Interviewer: This site on an FMN-binding domain-containing protein mixes hydrophobic side chains with charged ones, largely on strands and loops. A binder has to cover the greasy parts while compensating polar groups for the water they lose.

The target sequence is: MNLKYIVMLVVFLVYQNISLPKNIQKKVDKEISETFQVETFQFNPFKVPAEISKQLPSEFGSDNFFQIQTNNKLLGYAYVSKAPSKTDQFDYLVLLDAELVVLNAKVLVYREDYGGEIGSKRWLKQFVGKTQNDDLRYGDNIMAISGATISVRSMTAAMNNLLQSLKILHSKEII

The starting minibinder, 71 residues long, is: QPSSEESAARVAALKARINELIEQLARYSPDPGELRAKYRGVVDSAGDNEDLLERLSIRLEYRLDKAEAAQ

Co-folded model of the target and the binder:
């Protein structure tokens, strides 16, 4: 095997997006590639100034909000966080375009025996097309799931908090 | 680590590019004076913060591309 290609492969793997835990990063990379229809992309942490992040309904830490680019052109953003379930938390991803329109919402890790229906594409599609100008309310404009009430309310609240946080960030021209 | 001269040069180049983008965007605005005042205020608030200036530049590039495509 040519050493030059081995070195190039290792360098390429090091350039992969490693801002998140490896198992989470793999899932996020897959969703970004599929959602934005790109083979490669830049995935950079987007740090919100601390004095602003304290005012936001959602948490914006050092490693949970990212800007996505290809060929130095803005594609959109990724938000990765956790929300409570009955006895634990679940990890979720939200992908937004450059206009802050929700393109995809995905449950990355679910840790309960029951209520996993919140990870269904059919239910999560309800968030697609929502923006910072929407107000999401469980049992009103977001359909309930029988047998998954805690996780569904939690995911709906997490999504609404994110959209309201993005509204504030956008009004301050941070995003 | 870049020198303070290199950092100042990057900040100056970012601000120059942002000012150019503001003027190009103003051509598509129904209220060019308001647009200029808004974005120049954002630049002033960013100061010499390279990350904030670069992110603003990236967003304004996107907004200009969008405005040009909508003609």
């Amino acid at each position: 095997m040519n050493l030059k290609y081995i070195v190039m492969l290792v360098v390429f793997l090091v350039y992969q997006n490693i801002s998140l835990p490896k198992n989470i990063q793999k899932k996020v990379d897959k969703e970004i590639s599929e959602t934005f229809q790109v083979e490669t992309f830049q995935f950079n942490p987007f740090k919100v100034p601390a004095e602003i992040s304290k005012q936001l309904p959602s948490e914006f830490g050092s490693d949970n909000f990212f800007q996505i680019q290809t060929n130095n052109k803005l594609l959109g953003y990724a938000y990765v966080s956790k929300a409570p379930s009955k006895t634990d938390q679940f990890d979720y991803l939200v992908l937004l375009d450059a206009e802050l329109v929700v393109l995809n919402a995905k449950v990355l890790v679910y840790r309960e025996d029951y209520g996993g229906e919140i990870g269904s594409k059919r239910w999560l599609k309800q968030f697609v097309g929502k923006t910072q100008n929407d107000d999401l309310r469980y049992g009103d404009n977001i359909m309930a799931i029988s047998g998954a009430t805690i996780s569904v309310r939690s995911m709906t609240a997490a999504m609404n908090n994110l959209l309201q946080s993005l509204k504030i960030l956008h009004s301050k021209e941070i995003i | 680590q870049p020198s303070s001269e290199e950092s100042a040069a990057r900040v100056a180049a970012l601000k120059a590019r942002i000012n150019e983008l503001i003027e190009q965007l103003a051509r598509y605005s129904p209220d060019p004076g308001e647009l200029r005042a808004k974005y120049r205020g954002v630049v002033d608030s960013a100061g010499d913060n390279e990350d904030l200036l670069e992110r603003l530049s990236i967003r304004l590039e996107y907004r200009l591309d969008k405005a040009e495509a909508a003609q």

How do they meet?

Designer: Every structure and binding effect here comes from computation, not measurement. The binder mainly uses its third helix. Its Arg55 lies against target Phe46, Ile58 against target Gln69 and Leu74, and Tyr62 against target Ala98 and Glu99. Binder Arg59 and Arg63 form salt bridges with target Glu173, Asp65 with target Lys73, and Lys66 with target Glu99.

Interviewer: Could mutating the binder's arginine 55 to glutamine, leucine 56 to tyrosine and tyrosine 62 to phenylalanine tighten its hold?

Designer: Yes, a tighter hold is predicted. Gln55 keeps arginine's hydrogen bond to the backbone of target Lys47 and now rests against that residue as well as Phe46. Tyr56, like leucine, only grazes target Glu173. Phe62 stays on target Ala98 and Glu99 but gives up the hydrogen bond to Glu99. Elsewhere, binder Asp51 meets target Lys47, and binder Lys38 gains a salt bridge to target Glu173 as Arg59 loses its own. No single mutation can take the credit. All three enter the parent sequence, the best design so far, on which new variants are built and judged.

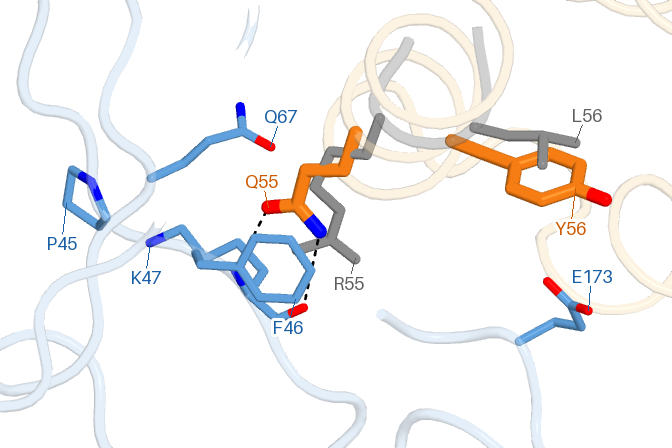
Arginine 55 to glutamine and leucine 56 to tyrosine near target Phe46, Lys47 and Glu173, with old side chains gray, new ones orange and target residues blue. Here and below, any dashes link polar atoms that lie close in one sampled model; the text counts only contacts that most of the models share.

Interviewer: Does binding get worse or better with phenylalanine 62 to aspartate?

Designer: Far worse, by prediction, with no reliable placement on the target. The ring covers target Ala98 and Glu99. Aspartate probably suffers both from losing that surface and from bringing negative charge near a glutamate.

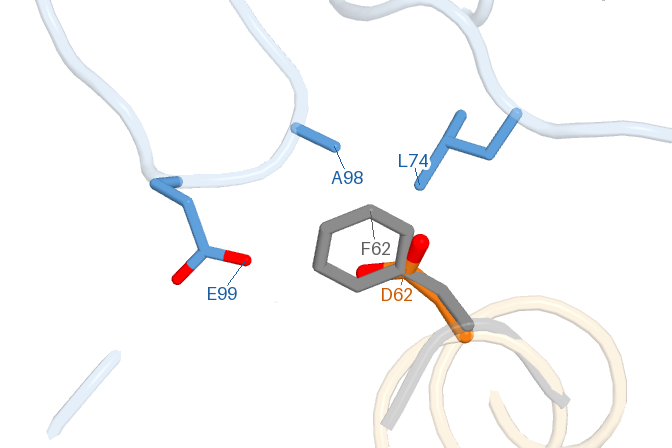
Phenylalanine 62 to aspartate beside target Leu74, Ala98 and Glu99.

Interviewer: Is isoleucine 58 to valine a favourable change?

Designer: It is predicted to be neutral. Both side chains touch target Gln67, Gln69 and Leu74, so isoleucine's extra carbon seems to add little. The parent sequence keeps Ile58.

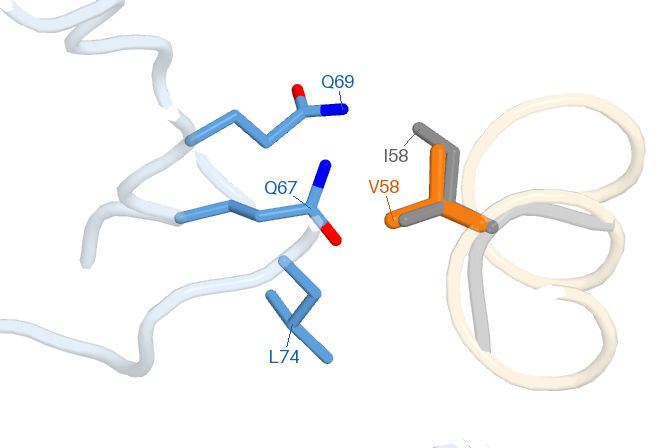
Isoleucine 58 to valine beside target Gln67, Gln69 and Leu74.

Interviewer: Say whether arginine 59 to tryptophan raises binding.

Designer: It doesn't; predicted binding falls sharply, and the bound arrangement becomes uncertain. Arg59 hydrogen-bonds to the backbone of target Glu173 and Ile174, and lies along Ile174 and Ile175 at the end of that chain. A rigid indole with a single donor probably cannot replace a flexible arm tipped with several.

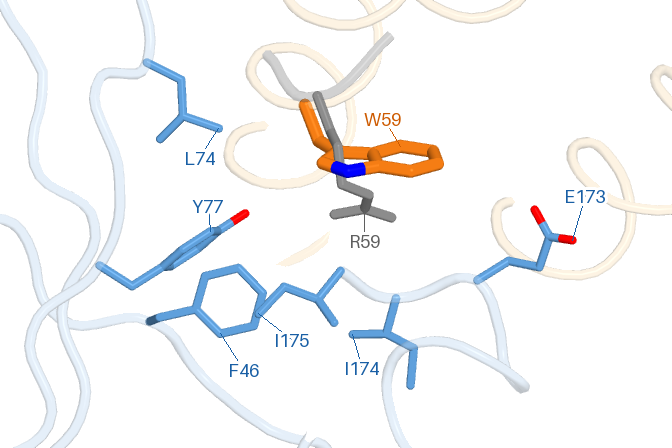
Arginine 59 to tryptophan near target Glu173, Ile174 and Ile175.

Interviewer: Could glutamine 55 to isoleucine give a tighter hold?

Designer: No, the modelled hold is much looser, and no trustworthy complex emerges. Gln55 combines contact with target Phe46 and Lys47 with a hydrogen bond to the Lys47 backbone. Isoleucine's side chain cannot make that bond, which may leave a backbone group covered but unpaired.

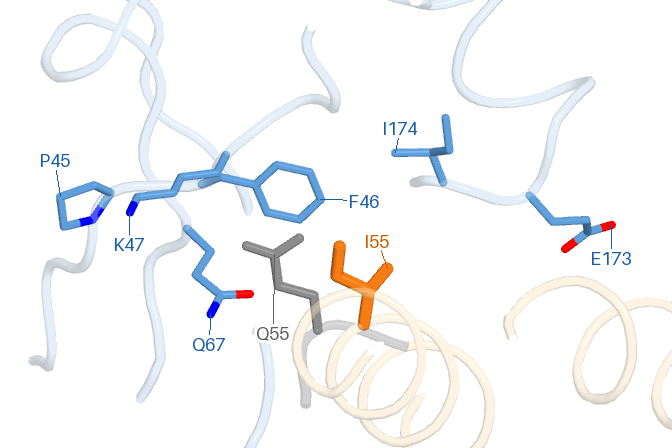
Glutamine 55 to isoleucine near target Pro45, Phe46 and Lys47.

Interviewer: Is binding worse or better when leucine 52 to isoleucine accompanies glutamine 55 to isoleucine?

Designer: Far worse than the parent sequence, the prediction says, again without a settled position. Leu52 normally touches target Lys47 and Pro49. Since Ile55 does comparable damage alone, this shows only that moving the branch point at 52 brings no rescue.

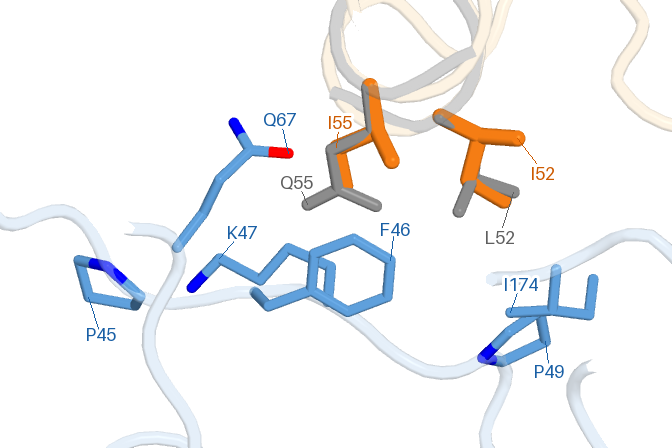
Leucine 52 to isoleucine and glutamine 55 to isoleucine, overlaid on the parent's pose near target Phe46, Lys47 and Pro49.

Interviewer: Is it favourable to combine leucine 52 to glutamate, glutamine 55 to tyrosine and tyrosine 56 to histidine?

Designer: No, it is computed to be strongly unfavourable, leaving no dependable contacts to inspect. A charge replaces the leucine beside target Pro49, and a bulky ring replaces the amide bonded to target Lys47. Either could hurt. Tyr56 only brushes target Glu173, but its replacement cannot be cleared.

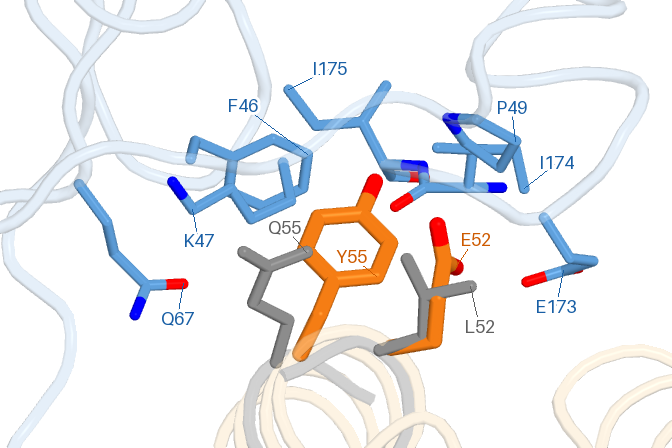
Leucine 52 to glutamate and glutamine 55 to tyrosine, overlaid on the parent's pose near target Phe46, Lys47 and Pro49.

Interviewer: Do tyrosine 39 to arginine, glutamine 55 to asparagine and aspartate 65 to glutamate together raise binding?

Designer: They don't; they greatly lower predicted binding, and the binder has no clear placement. Tyr39 hardly reaches target Glu173, whereas Gln55 bonds to target Lys47 and Asp65 pairs with target Lys73. The latter two mutations preserve the chemical group but alter its reach. Asparagine may be too short, though this variant doesn't isolate it.

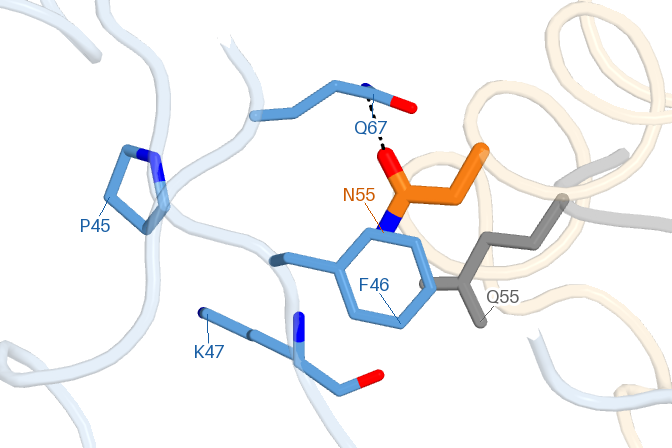
Glutamine 55 to asparagine near target Phe46, Lys47 and Gln67.

Interviewer: Could arginine 59 to phenylalanine tighten the hold?

Designer: No, a far looser hold is expected, with no convincing bound structure. Phenylalanine could in principle cover target Ile174 and Ile175, but its ring cannot supply arginine's hydrogen bonds. Hydrophobic surface alone seems insufficient.

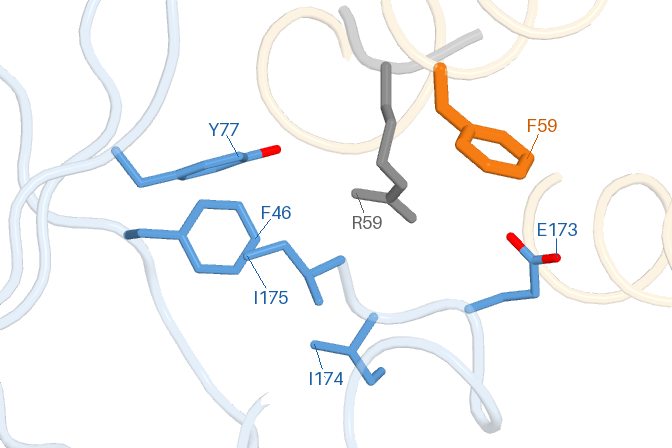
Arginine 59 to phenylalanine, overlaid on the parent's pose near target Glu173, Ile174 and Ile175.

Interviewer: Does arginine 59 to tyrosine make binding worse or better?

Designer: Much worse in the model, and the complex is unresolved. A hydroxyl can donate a hydrogen bond, but apparently cannot substitute for the positively charged group that engages the backbone of target Glu173 and Ile174.

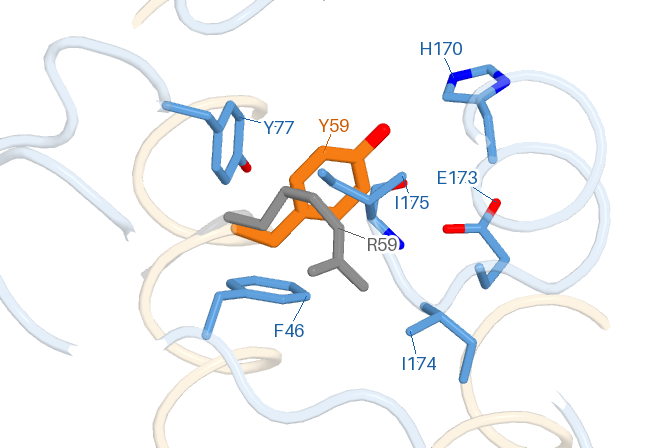
Arginine 59 to tyrosine, overlaid on the parent's pose near target His170, Glu173 and Ile174.

Interviewer: Are lysine 38 to arginine, glutamine 55 to valine and arginine 59 to methionine favourable together?

Designer: No, they are predicted to be very unfavourable, with no secure docking. Arg38 retains the charge that pairs with target Glu173, but valine and methionine remove the side-chain bonds to both stretches of target backbone. That loss is the likeliest cause, although the mutations are not separated.

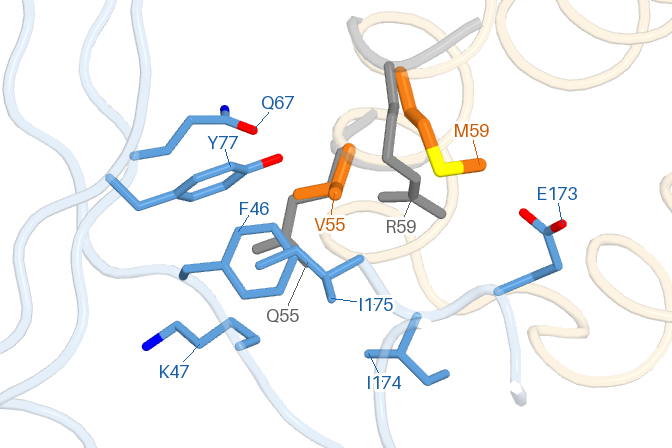
Glutamine 55 to valine and arginine 59 to methionine, overlaid on the parent's pose near target Lys47, Glu173 and Ile174.

Interviewer: Say whether glycine 33 to alanine, glutamate 54 to serine and arginine 59 to isoleucine raise binding.

Designer: They don't; computed binding drops steeply, and the binder's position is in doubt. Neither Gly33 nor Glu54 consistently touches the target, so suspicion falls on losing Arg59's bonds to target Glu173 and Ile174.

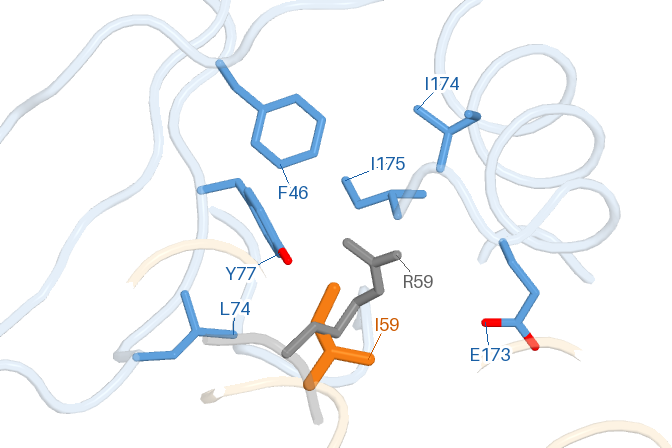
Arginine 59 to isoleucine, overlaid on the parent's pose near target Glu173, Ile174 and Ile175.

Interviewer: Could glutamine 55 to methionine with glutamate 61 to arginine give a tighter hold?

Designer: No, the predicted hold is far looser, without a credible interface. Methionine roughly matches glutamine's length but lacks the amide that bonds to target Lys47, suggesting that size is not enough. Glu61 has no lasting target contact, though reversing its charge could also matter.

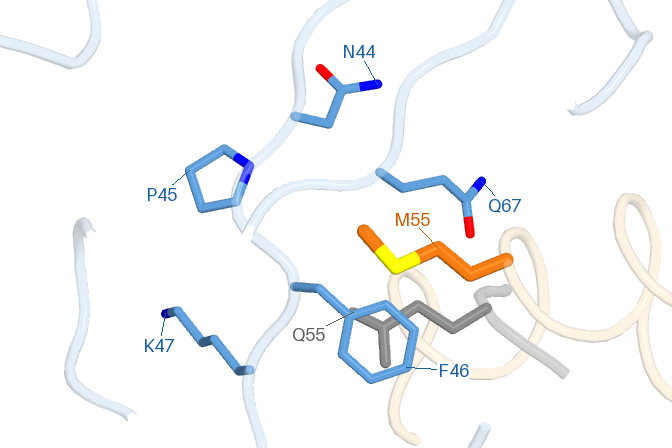
Glutamine 55 to methionine near target Pro45, Phe46 and Lys47.

Interviewer: Is binding worse or better with glutamate 54 to serine alone?

Designer: Better, according to the prediction, and Ser54 joins the parent sequence. Neither side chain keeps in touch with the target, so the contacts don't explain the gain. It does make serine an unlikely culprit in the earlier variant containing Ile59.

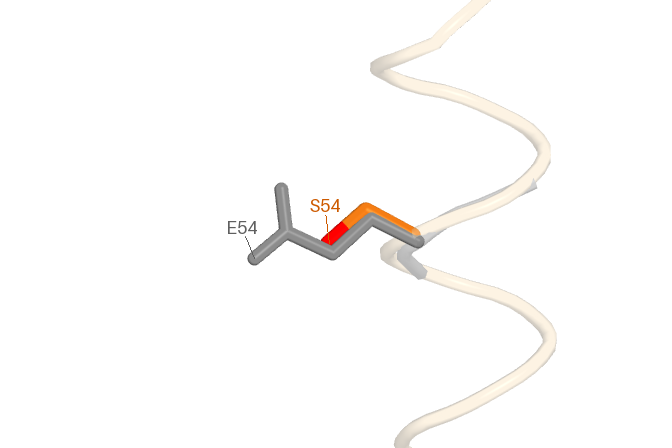
Glutamate 54 to serine, with no target residue close enough to be drawn.

Interviewer: Is lysine 38 to asparagine with tyrosine 56 to phenylalanine favourable?

Designer: Yes, it is modelled as favourable, and both are carried forward. Asn38 gives up lysine's contact and salt bridge with target Glu173. Phe56 now settles against that glutamate, which tyrosine only skims, and binder Arg59 regains its salt bridge to it. This exchange of partners may suit Glu173 better, but neither mutation can be credited alone.

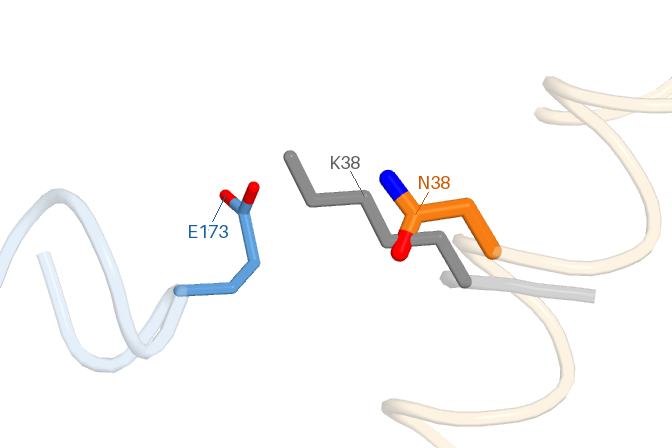
Lysine 38 to asparagine near target Glu173.

Interviewer: Does isoleucine 58 to leucine with phenylalanine 62 to isoleucine raise binding?

Designer: It doesn't; predicted binding is far lower. Leu58 keeps target Gln69 but loses Gln67 and Leu74. Where Phe62 covers target Leu74, Ala98 and Glu99, Ile62 scarcely reaches Leu74. Binder Phe56 also loses target Glu173, and Asp65 its salt bridge to target Lys73. Both replacements are hydrophobic, so shape appears to matter, though the blame cannot be divided.

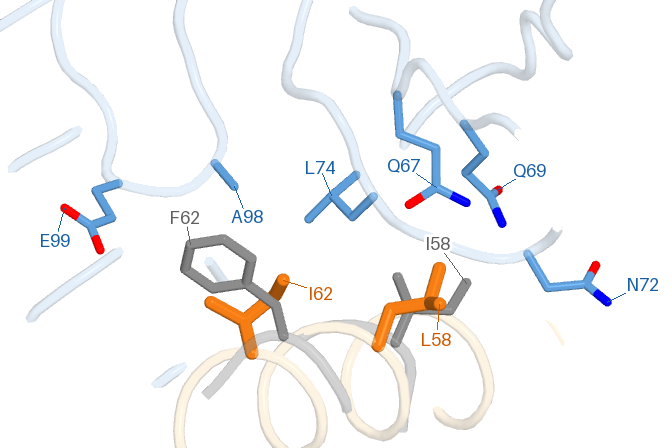
Isoleucine 58 to leucine and phenylalanine 62 to isoleucine near target Gln69, Leu74, Ala98 and Glu99.

Interviewer: Which design comes out best overall?

Designer: The one carrying Asn38, Ser54, Gln55, Phe56 and Phe62. It is predicted to bind far better than the starting design, with a confidently modelled interface.

Its sequence is: QPSSEESAARVAALKARINELIEQLARYSPDPGELRANYRGVVDSAGDNEDLLSQFSIRLEFRLDKAEAAQ

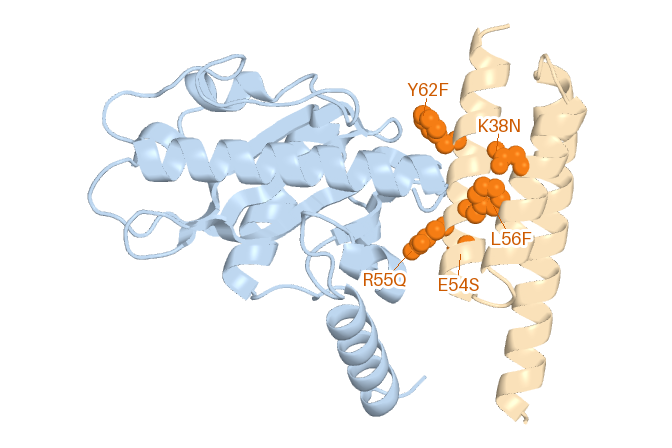
The whole final complex, with the target pale blue, the binder pale orange and side chains that differ from the start as orange spheres.

Interviewer: What does this target want from a binder?

Designer: The predictions favour a helix that hydrogen-bonds to the target's loop backbone, through glutamine at 55 for target Lys47 and arginine at 59 for target Glu173 and Ile174. Alongside, they favour fitted hydrophobic groups: isoleucine or valine at 58 against target Gln67, Gln69 and Leu74, and an aromatic ring at 62 over target Ala98 and Glu99. Phenylalanine at 56 with asparagine at 38 also fares well, as does serine at 54. Binder Arg63, Asp65 and Lys66 complement target Glu173, Lys73 and Glu99, although their individual worth is untested.

The predictions argue against aromatic or aliphatic replacements at 59, hydrophobic ones at 55, aspartate at 62, and pairing leucine at 58 with isoleucine at 62. Shortening the amide at 55 is also suspect.